Interviewer: The target is a cupin type-2 domain-containing protein, possibly just one domain of it.

Target sequence: MSLIDFKSVAAAQAVAWKSTIVGEVGPARIKVLRMDAQAYEAEVHDYNEGLLVLDGRMMLEVGGETIVVEAGQMYLALAGTLHAVLPGSHGTLAIIDV

Starting antibody Fv: VH: QVQLLESGAELARPGASVKLSCKASGYTFTLYSIQWVRQRPGQGLEWIGAIDIKNGSTRYSQKFKGKATLTADTSSSTASMQLSSLASEDSAVYYCARWFHGMDYWGQGTSVTVSS VL: DIQMTQSPSSLSASLGGKVTITCKANQDIFGPVAWYQHKPGKGPRLLIYYAGRLASGISSRFSGSGSGRDYSFSISNLEPEDAATYYCLQSLGSIKTFGGGTKLEIK

Structure prediction before any mutation:
Amino acid sequence: MSLIDFKSVAAAQAVAWKSTIVGEVGPARIKVLRMDAQAYEAEVHDYNEGLLVLDGRMMLEVGGETIVVEAGQMYLALAGTLHAVLPGSHGTLAIIDV
Amino acid sequence: QVQLLESGAELARPGASVKLSCKASGYTFTLYSIQWVRQRPGQGLEWIGAIDIKNGSTRYSQKFKGKATLTADTSSSTASMQLSSLASEDSAVYYCARWFHGMDYWGQGTSVTVSS
Amino acid sequence: DIQMTQSPSSLSASLGGKVTITCKANQDIFGPVAWYQHKPGKGPRLLIYYAGRLASGISSRFSGSGSGRDYSFSISNLEPEDAATYYCLQSLGSIKTFGGGTKLEIK
Repeated sequence: MSLIDFKSVAAAQAVAWKSTIVGEVGPARIKVLRMDAQAYEAEVHDYNEGLLVLDGRMMLEVGGETIVVEAGQMYLALAGTLHAVLPGSHGTLAIIDV
Repeated sequence: QVQLLESGAELARPGASVKLSCKASGYTFTLYSIQWVRQRPGQGLEWIGAIDIKNGSTRYSQKFKGKATLTADTSSSTASMQLSSLASEDSAVYYCARWFHGMDYWGQGTSVTVSS
Repeated sequence: DIQMTQSPSSLSASLGGKVTITCKANQDIFGPVAWYQHKPGKGPRLLIYYAGRLASGISSRFSGSGSGRDYSFSISNLEPEDAATYYCLQSLGSIKTFGGGTKLEIK
């Protein structure tokens, strides 16, 4: 079925911060993960990455700033942008990338 | 071996401007912001502002808007701060620092003395 | 701008002892608090970030904790080298604010 329940897929995952591909639209992949309060290593990619919070919030460090990404918001991390997840996140994160 | 090397001491007259530099080495300069901090004699640390090296955007503490101007030159891996309209209150040690989770690497400090 | 009220402003303690320094924000800040050590003639040194995470190469004698508005920092088993001024820093959003500092003397 093409109906995707992000929260259900994320809740079933044994490991926080580990994404599962739930669909593709053209070259883009749609992924989902559950967040927990632990920090995650800083990343930088050569492609854009949409970090969409579906519920809860994500604590994000980017450009030397701490950003709270609330439910219904996306942070679009442009290629070459170092970003890290800070302690204190919770909820469901959808990721749109390639 | 991340290193931030700041320019040498400055002696200036009231009303003048000075430009302080901070040369970075040992890491990819464009991935991190540079922060500027001062300490006046007998006072605590004060955050002045920051520059995002990749896109050039700047942030300033309200106290330093109009006083400090932050720039960066990626070809030389150098961040700079210009202090304008100097007064005796601007006499201080000025630090640059890299930001990763905190100000994890600092320059040695540049002394600025404003005297008549 | 978010304000950080640091206390005490100065403190004297014995070798081998323990001290605790506090910072209080004037609003909830969700954890982005760092602690720095500063000695005259040197650049400051990052000790703790994100309220309680130990910076690379820093002794586990240093610790931090807190949430909301209230943050604390402790040094255990005090050594002579711990004599310094200590600062908290909040970094929520784009503007950063230091606490007023705590001068620690070792007897």

Designer: All structures and outcomes here are computed, so every statement about binding is a prediction, not a measurement.

Interviewer: Numbering runs sequentially along each chain, with H: for heavy, L: for light and no prefix for the target. What do H:S33Q and H:D52N do?

Designer: They are expected to reduce affinity relative to the starting design, our reference. In CDR-H1, the longer H:Q33 rests against G63 and G64, which serine only grazes. In CDR-H2, H:N52 loses aspartate's faint contact with G63. These small changes don't explain the result well.

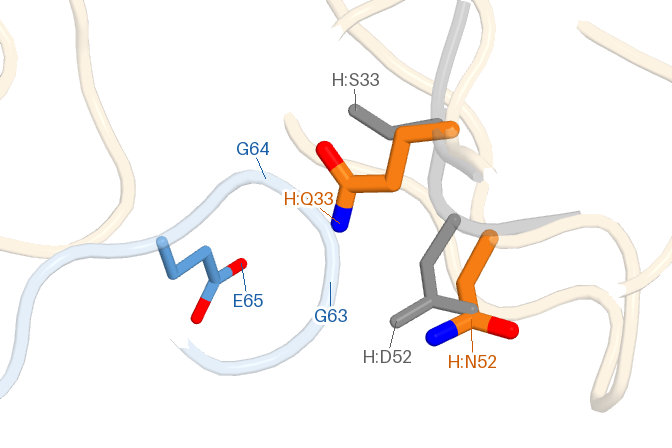
H:S33Q and H:D52N near G63, G64 and E65, with old side chains gray, new ones orange and target residues blue. Dashes in these pictures mark polar contacts in a single prediction; a bond that most other predictions lack is treated as absent in the text.

Interviewer: What about H:S57T with L:F30A?

Designer: This pair is predicted to be advantageous and becomes the reference. Neither serine nor threonine at H:57 consistently touches the target. In CDR-L1, L:F30 lies against R57 and M59, whereas alanine just brushes M59. The ring appears dispensable, but the contacts don't account for the gain.

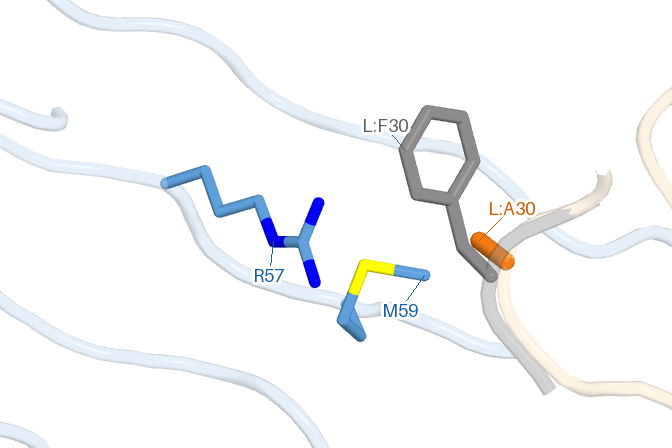
L:F30A beside R57 and M59.

Interviewer: And H:R59N plus L:S94A?

Designer: The mutant is expected to reduce affinity. H:R59 in CDR-H2 forms a salt bridge with E65, and asparagine offers only a neutral hydrogen bond. L:A94 in CDR-L3 still touches E65, and H:S33 gains a hydrogen bond to the G63 backbone. Losing the charge pairing is the likeliest cost.

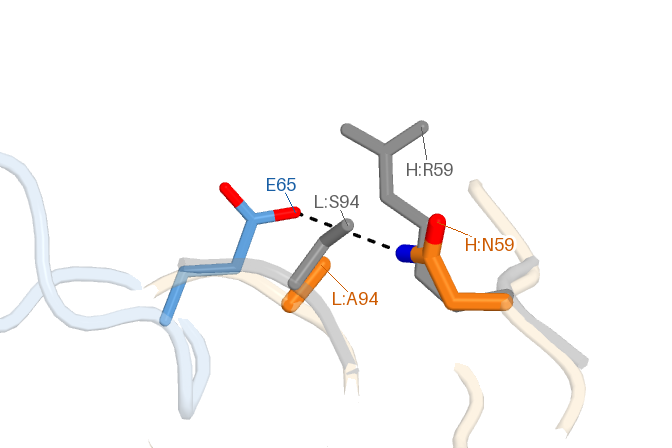
H:R59N and L:S94A around E65.

Interviewer: How does H:F100S with L:L92I fare?

Designer: It is predicted to be severely damaging. In the reference, the CDR-H3 ring of H:F100 sits against A42 and L82, while L:L92 grazes T66 and V68. The mutant cannot be placed reliably on the target, so its contacts are unknown. A small, polar serine would plausibly leave that hydrophobic patch uncovered.

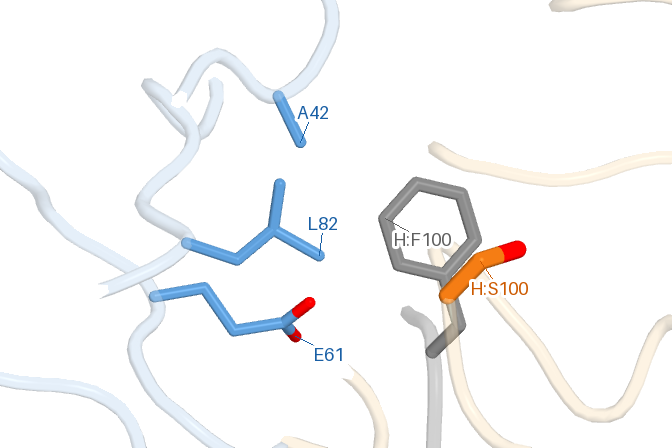
H:F100S with A42, E61 and L82.

Interviewer: Suppose we combine H:K54V and L:S94D.

Designer: That is expected to reduce affinity sharply. H:K54 in CDR-H2 lies along G80, which the shorter valine hardly reaches. L:D94 puts a negative charge beside E65, and H:R59 no longer nestles against that glutamate. Repulsion and lost reach may both contribute, despite a new hydrogen bond from H:S33 to the G63 backbone.

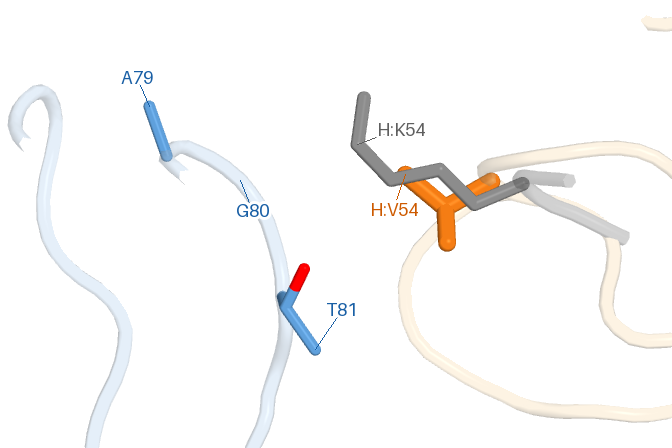
H:K54V next to A79, G80 and T81.

Interviewer: What happens with H:K54G and L:S91G?

Designer: Together they are predicted to be damaging. Glycine at H:54 gives up the G80 contact. L:G91 keeps the hydrogen bond to T66, which uses its backbone, and H:S33 gains one to the G64 backbone. The missing lysine may be the cost, though glycines could also loosen both loops.

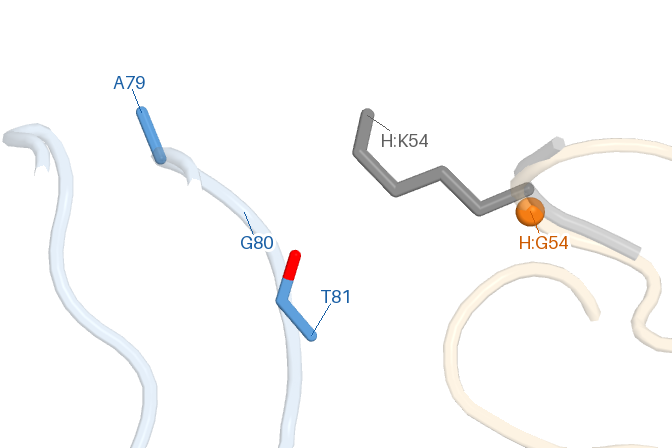
H:K54G with A79, G80 and T81.

Interviewer: And H:F100L alongside L:G93N?

Designer: These are expected to reduce affinity. Leucine is hydrophobic, yet it only skims A42, E61 and L82, while phenylalanine sits firmly against A42 and L82. L:N93 preserves the backbone-to-backbone hydrogen bond with T66. That suggests size and shape matter at H:100, beyond hydrophobicity.

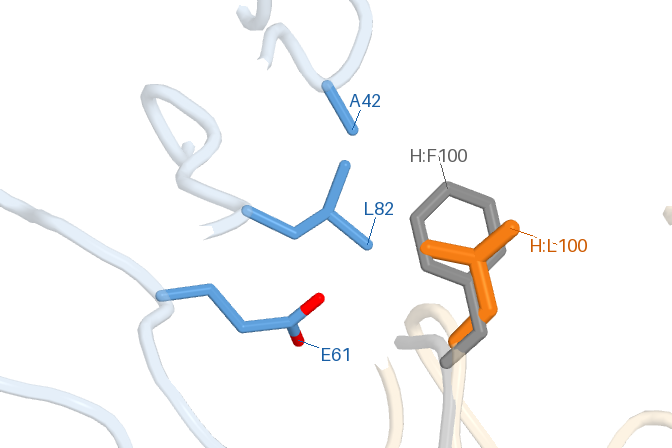
H:F100L near A42, E61 and L82.

Interviewer: What is the prediction for H:L31M with H:K54Y?

Designer: The pair is predicted to be highly damaging. In the reference, H:L31 in CDR-H1 touches L82, and H:K54 touches G80. No dependable binding arrangement emerges for the mutant. A rigid ring may fit poorly where a flexible lysine lies, but the methionine could also be responsible.

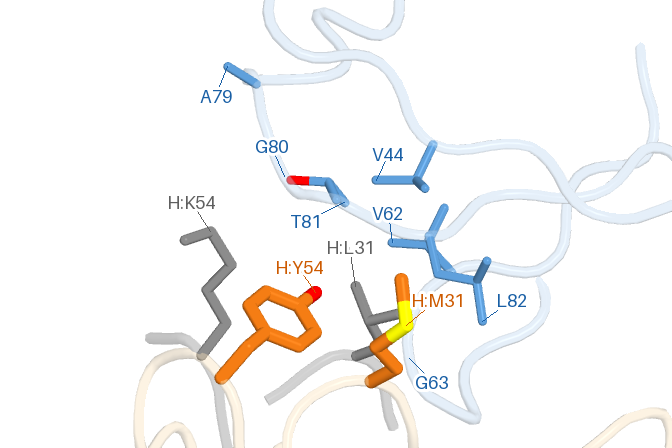
H:K54Y and H:L31M amid V44, V62, G63 and A79 through L82.

Interviewer: How about H:D52Y and L:Y50F?

Designer: They are expected to enhance affinity, and both enter the reference. H:Y52 settles against G63, which aspartate scarcely reaches; glycine's lack of a side chain can let a ring approach the backbone. H:K54 also gains contact with T81. In CDR-L2, L:F50 loses tyrosine's hydrogen bond to E61 but stays against L86 and P87. That bond seems expendable, perhaps because H:W99 and H:H101 already satisfy E61.

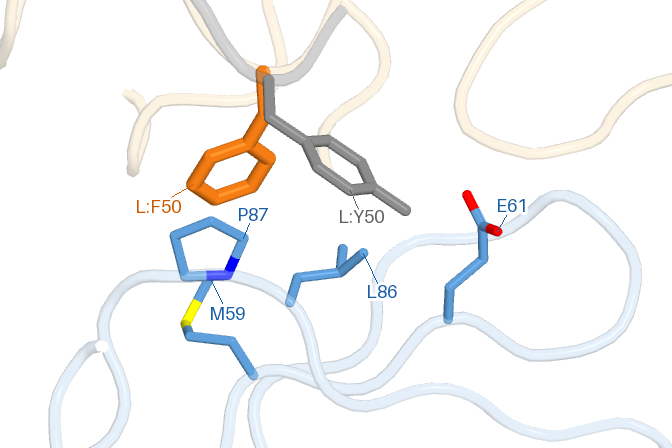
L:Y50F among M59, E61, L86 and P87.

Interviewer: What comes of H:R59S plus L:S94Y?

Designer: The combination is predicted to be damaging. H:S59 loses the E65 salt bridge and has no lasting contact in its place. L:Y94 touches E65, as serine does. L:A30 and L:P32 draw closer to M59 and T66 respectively, but this apparently cannot replace the positive charge.

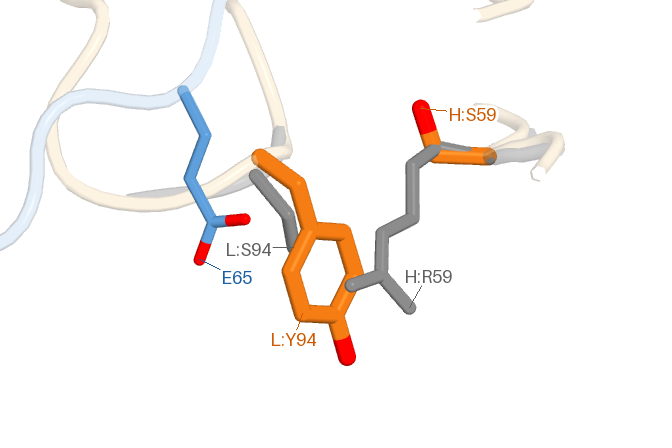
L:S94Y and H:R59S around E65.

Interviewer: And H:Y52E with L:G93A?

Designer: This mutant is expected to reduce affinity greatly. H:E52 still touches G63 and hydrogen-bonds to the G64 backbone, but brings negative charge near E65. L:A93 loses the backbone bond to T66, and H:K54 leaves T81. New hydrogen bonds from H:S33 to the G64 backbone and from L:S94 to E65 evidently don't compensate. Repulsion and the lost T66 bond are both plausible causes.

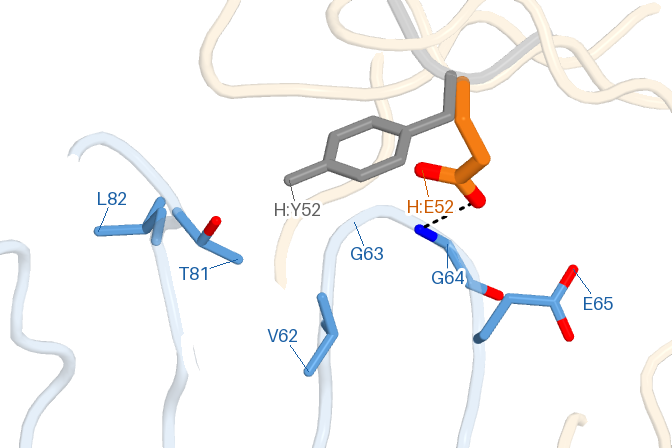
H:Y52E with V62 through E65, T81 and L82.

Interviewer: What do H:S33R and L:L92H do?

Designer: They are predicted to be very damaging. The original residues make only glancing contacts, H:S33 with G63 and G64, and L:L92 with T66 and V68. The mutant's position on the target is too uncertain to interpret. Arginine may be too bulky beside that glycine turn, though the histidine's share is unknown.

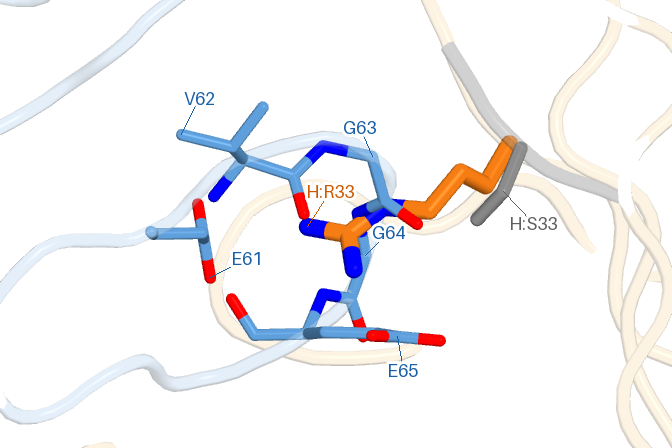
H:S33R laid onto the reference's pose, near E61 through E65.

Interviewer: How do H:L31F and L:P32L compare with the reference?

Designer: They are predicted to be advantageous, and both are carried forward. H:F31 keeps leucine's contact with L82 and extends to V44. In CDR-L1, proline only grazes T66, whereas L:L32 fits against T66 and L86. H:K54 gains a hydrogen bond to the A79 backbone and L:F50 reaches A39, although L:R53 leaves P87. Both mutations probably help cover nonpolar surface, but their contributions cannot be separated.

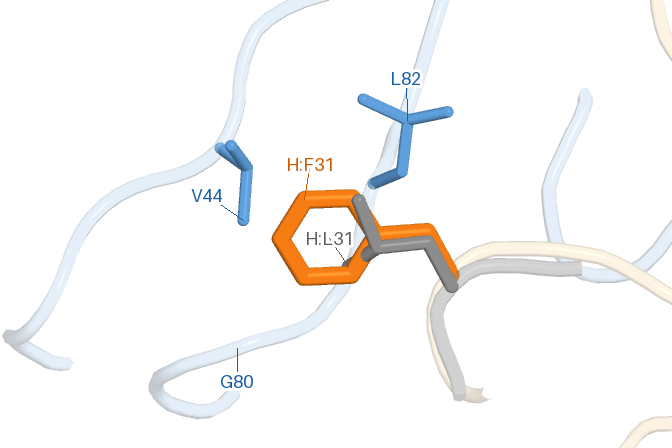
H:L31F beside V44, G80 and L82.

Interviewer: What about H:F31V together with H:K54F?

Designer: That is expected to reduce affinity substantially. H:V31 retains L82 but falls short of V44. H:F54 touches V62 and T81, losing the G80 contact and the A79 hydrogen bond, which its ring cannot donate. H:Y52 shifts from V62 toward G64 and E65, and H:R59 fits less closely against E65. The disturbance seems to spread through CDR-H2.

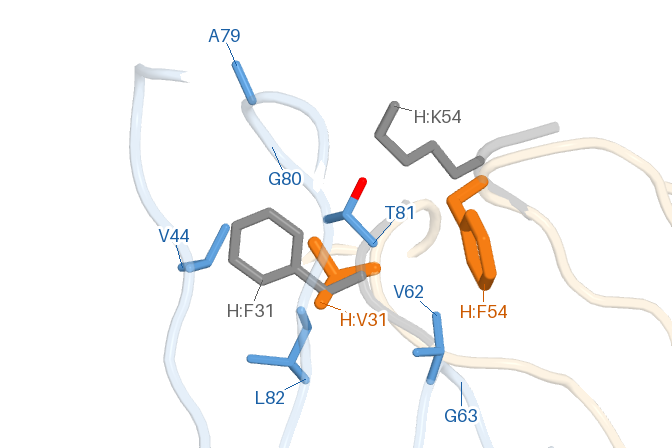
H:K54F and H:F31V amid V44, V62, G63 and A79 through L82.

Interviewer: And H:Y52H with L:L92Q?

Designer: The pair is predicted to be damaging. Tyrosine in this reference spans V62 and G63, while the smaller histidine keeps only G63. L:Q92 brushes T66 just as leucine does, and H:S33 moves against G63. Losing the hydrophobic V62 contact is the most evident explanation.

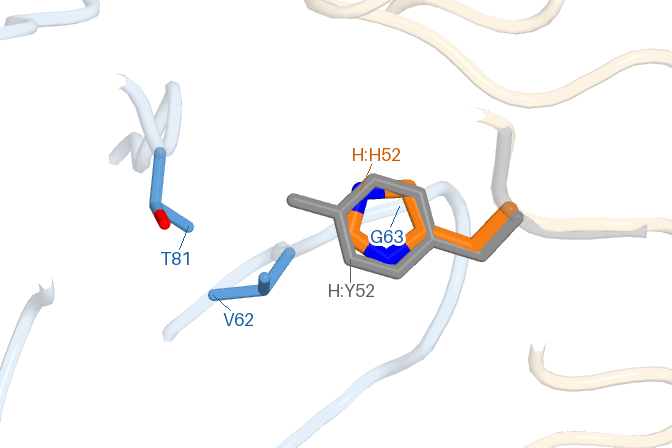
H:Y52H near V62, G63 and T81.

Interviewer: What follows from H:F100Q and L:F50L?

Designer: They are expected to reduce affinity. The polar H:Q100 abandons A42 and L82 and merely grazes E61. L:L50 holds on to P87 but loses A39 and L86. Each removes a ring from a hydrophobic patch, so either could contribute.

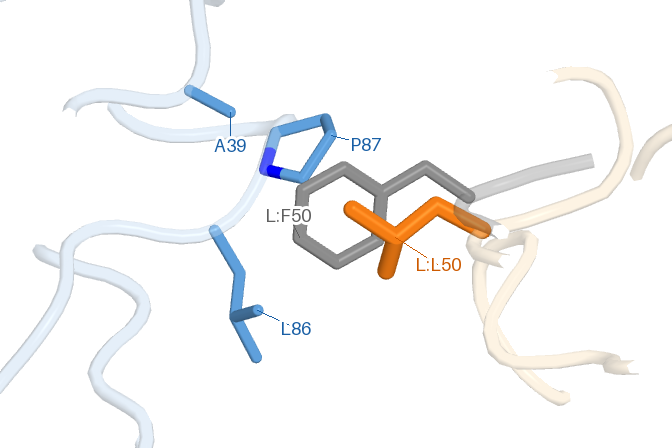
L:F50L with A39, L86 and P87.

Interviewer: Which design is best overall?

Designer: The one carrying H:L31F, H:D52Y, H:S57T, L:F30A, L:P32L and L:Y50F. It is expected to enhance affinity greatly over the start, and its interface is modelled with confidence.

Final sequences: VH: QVQLLESGAELARPGASVKLSCKASGYTFTFYSIQWVRQRPGQGLEWIGAIYIKNGTTRYSQKFKGKATLTADTSSSTASMQLSSLASEDSAVYYCARWFHGMDYWGQGTSVTVSS VL: DIQMTQSPSSLSASLGGKVTITCKANQDIAGLVAWYQHKPGKGPRLLIYFAGRLASGISSRFSGSGSGRDYSFSISNLEPEDAATYYCLQSLGSIKTFGGGTKLEIK

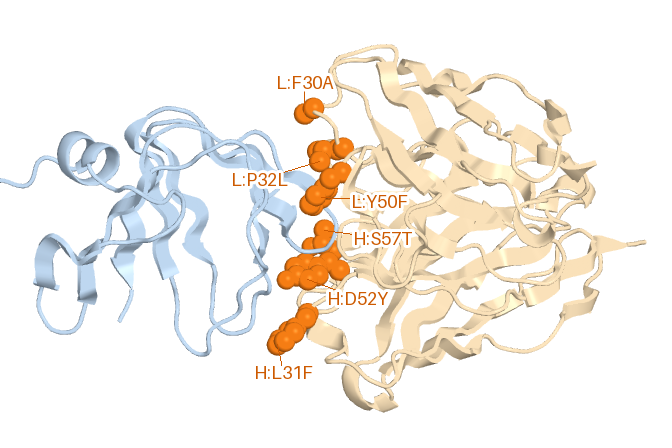
The whole final complex, with the target pale blue, the binder pale orange and side chains that differ from the start as orange spheres.

Interviewer: So what does this target want from a binder?

Designer: The predictions favor a polar center flanked by hydrophobic contacts. At the center, H:W99 and H:H101 hydrogen-bond to E61, H:R59 pairs its positive charge with E65, and L:K96 bonds to the G64 backbone. The backbones of L:S91 and L:G93 hold T66. H:W99, H:H101 and L:K96 are never varied, so their importance rests on modelled contacts alone.

Around that center, the predictions favor large aromatics: H:F31 and H:F100, with H:Y32, around L82; H:Y52 over V62 and G63; and L:F50 against A39, L86 and P87. Leucine at L:32 adds cover for T66 and L86. H:54 appears to need lysine's reach and hydrogen-bond donor for the A79 to T81 loop, while L:30 can be small.

They argue against acidic side chains near E65, bulk at H:33, replacing H:K54 or H:R59, and shrinking the rings on the hydrophobic patches. Because the mutations come in pairs, each single-position preference remains an inference.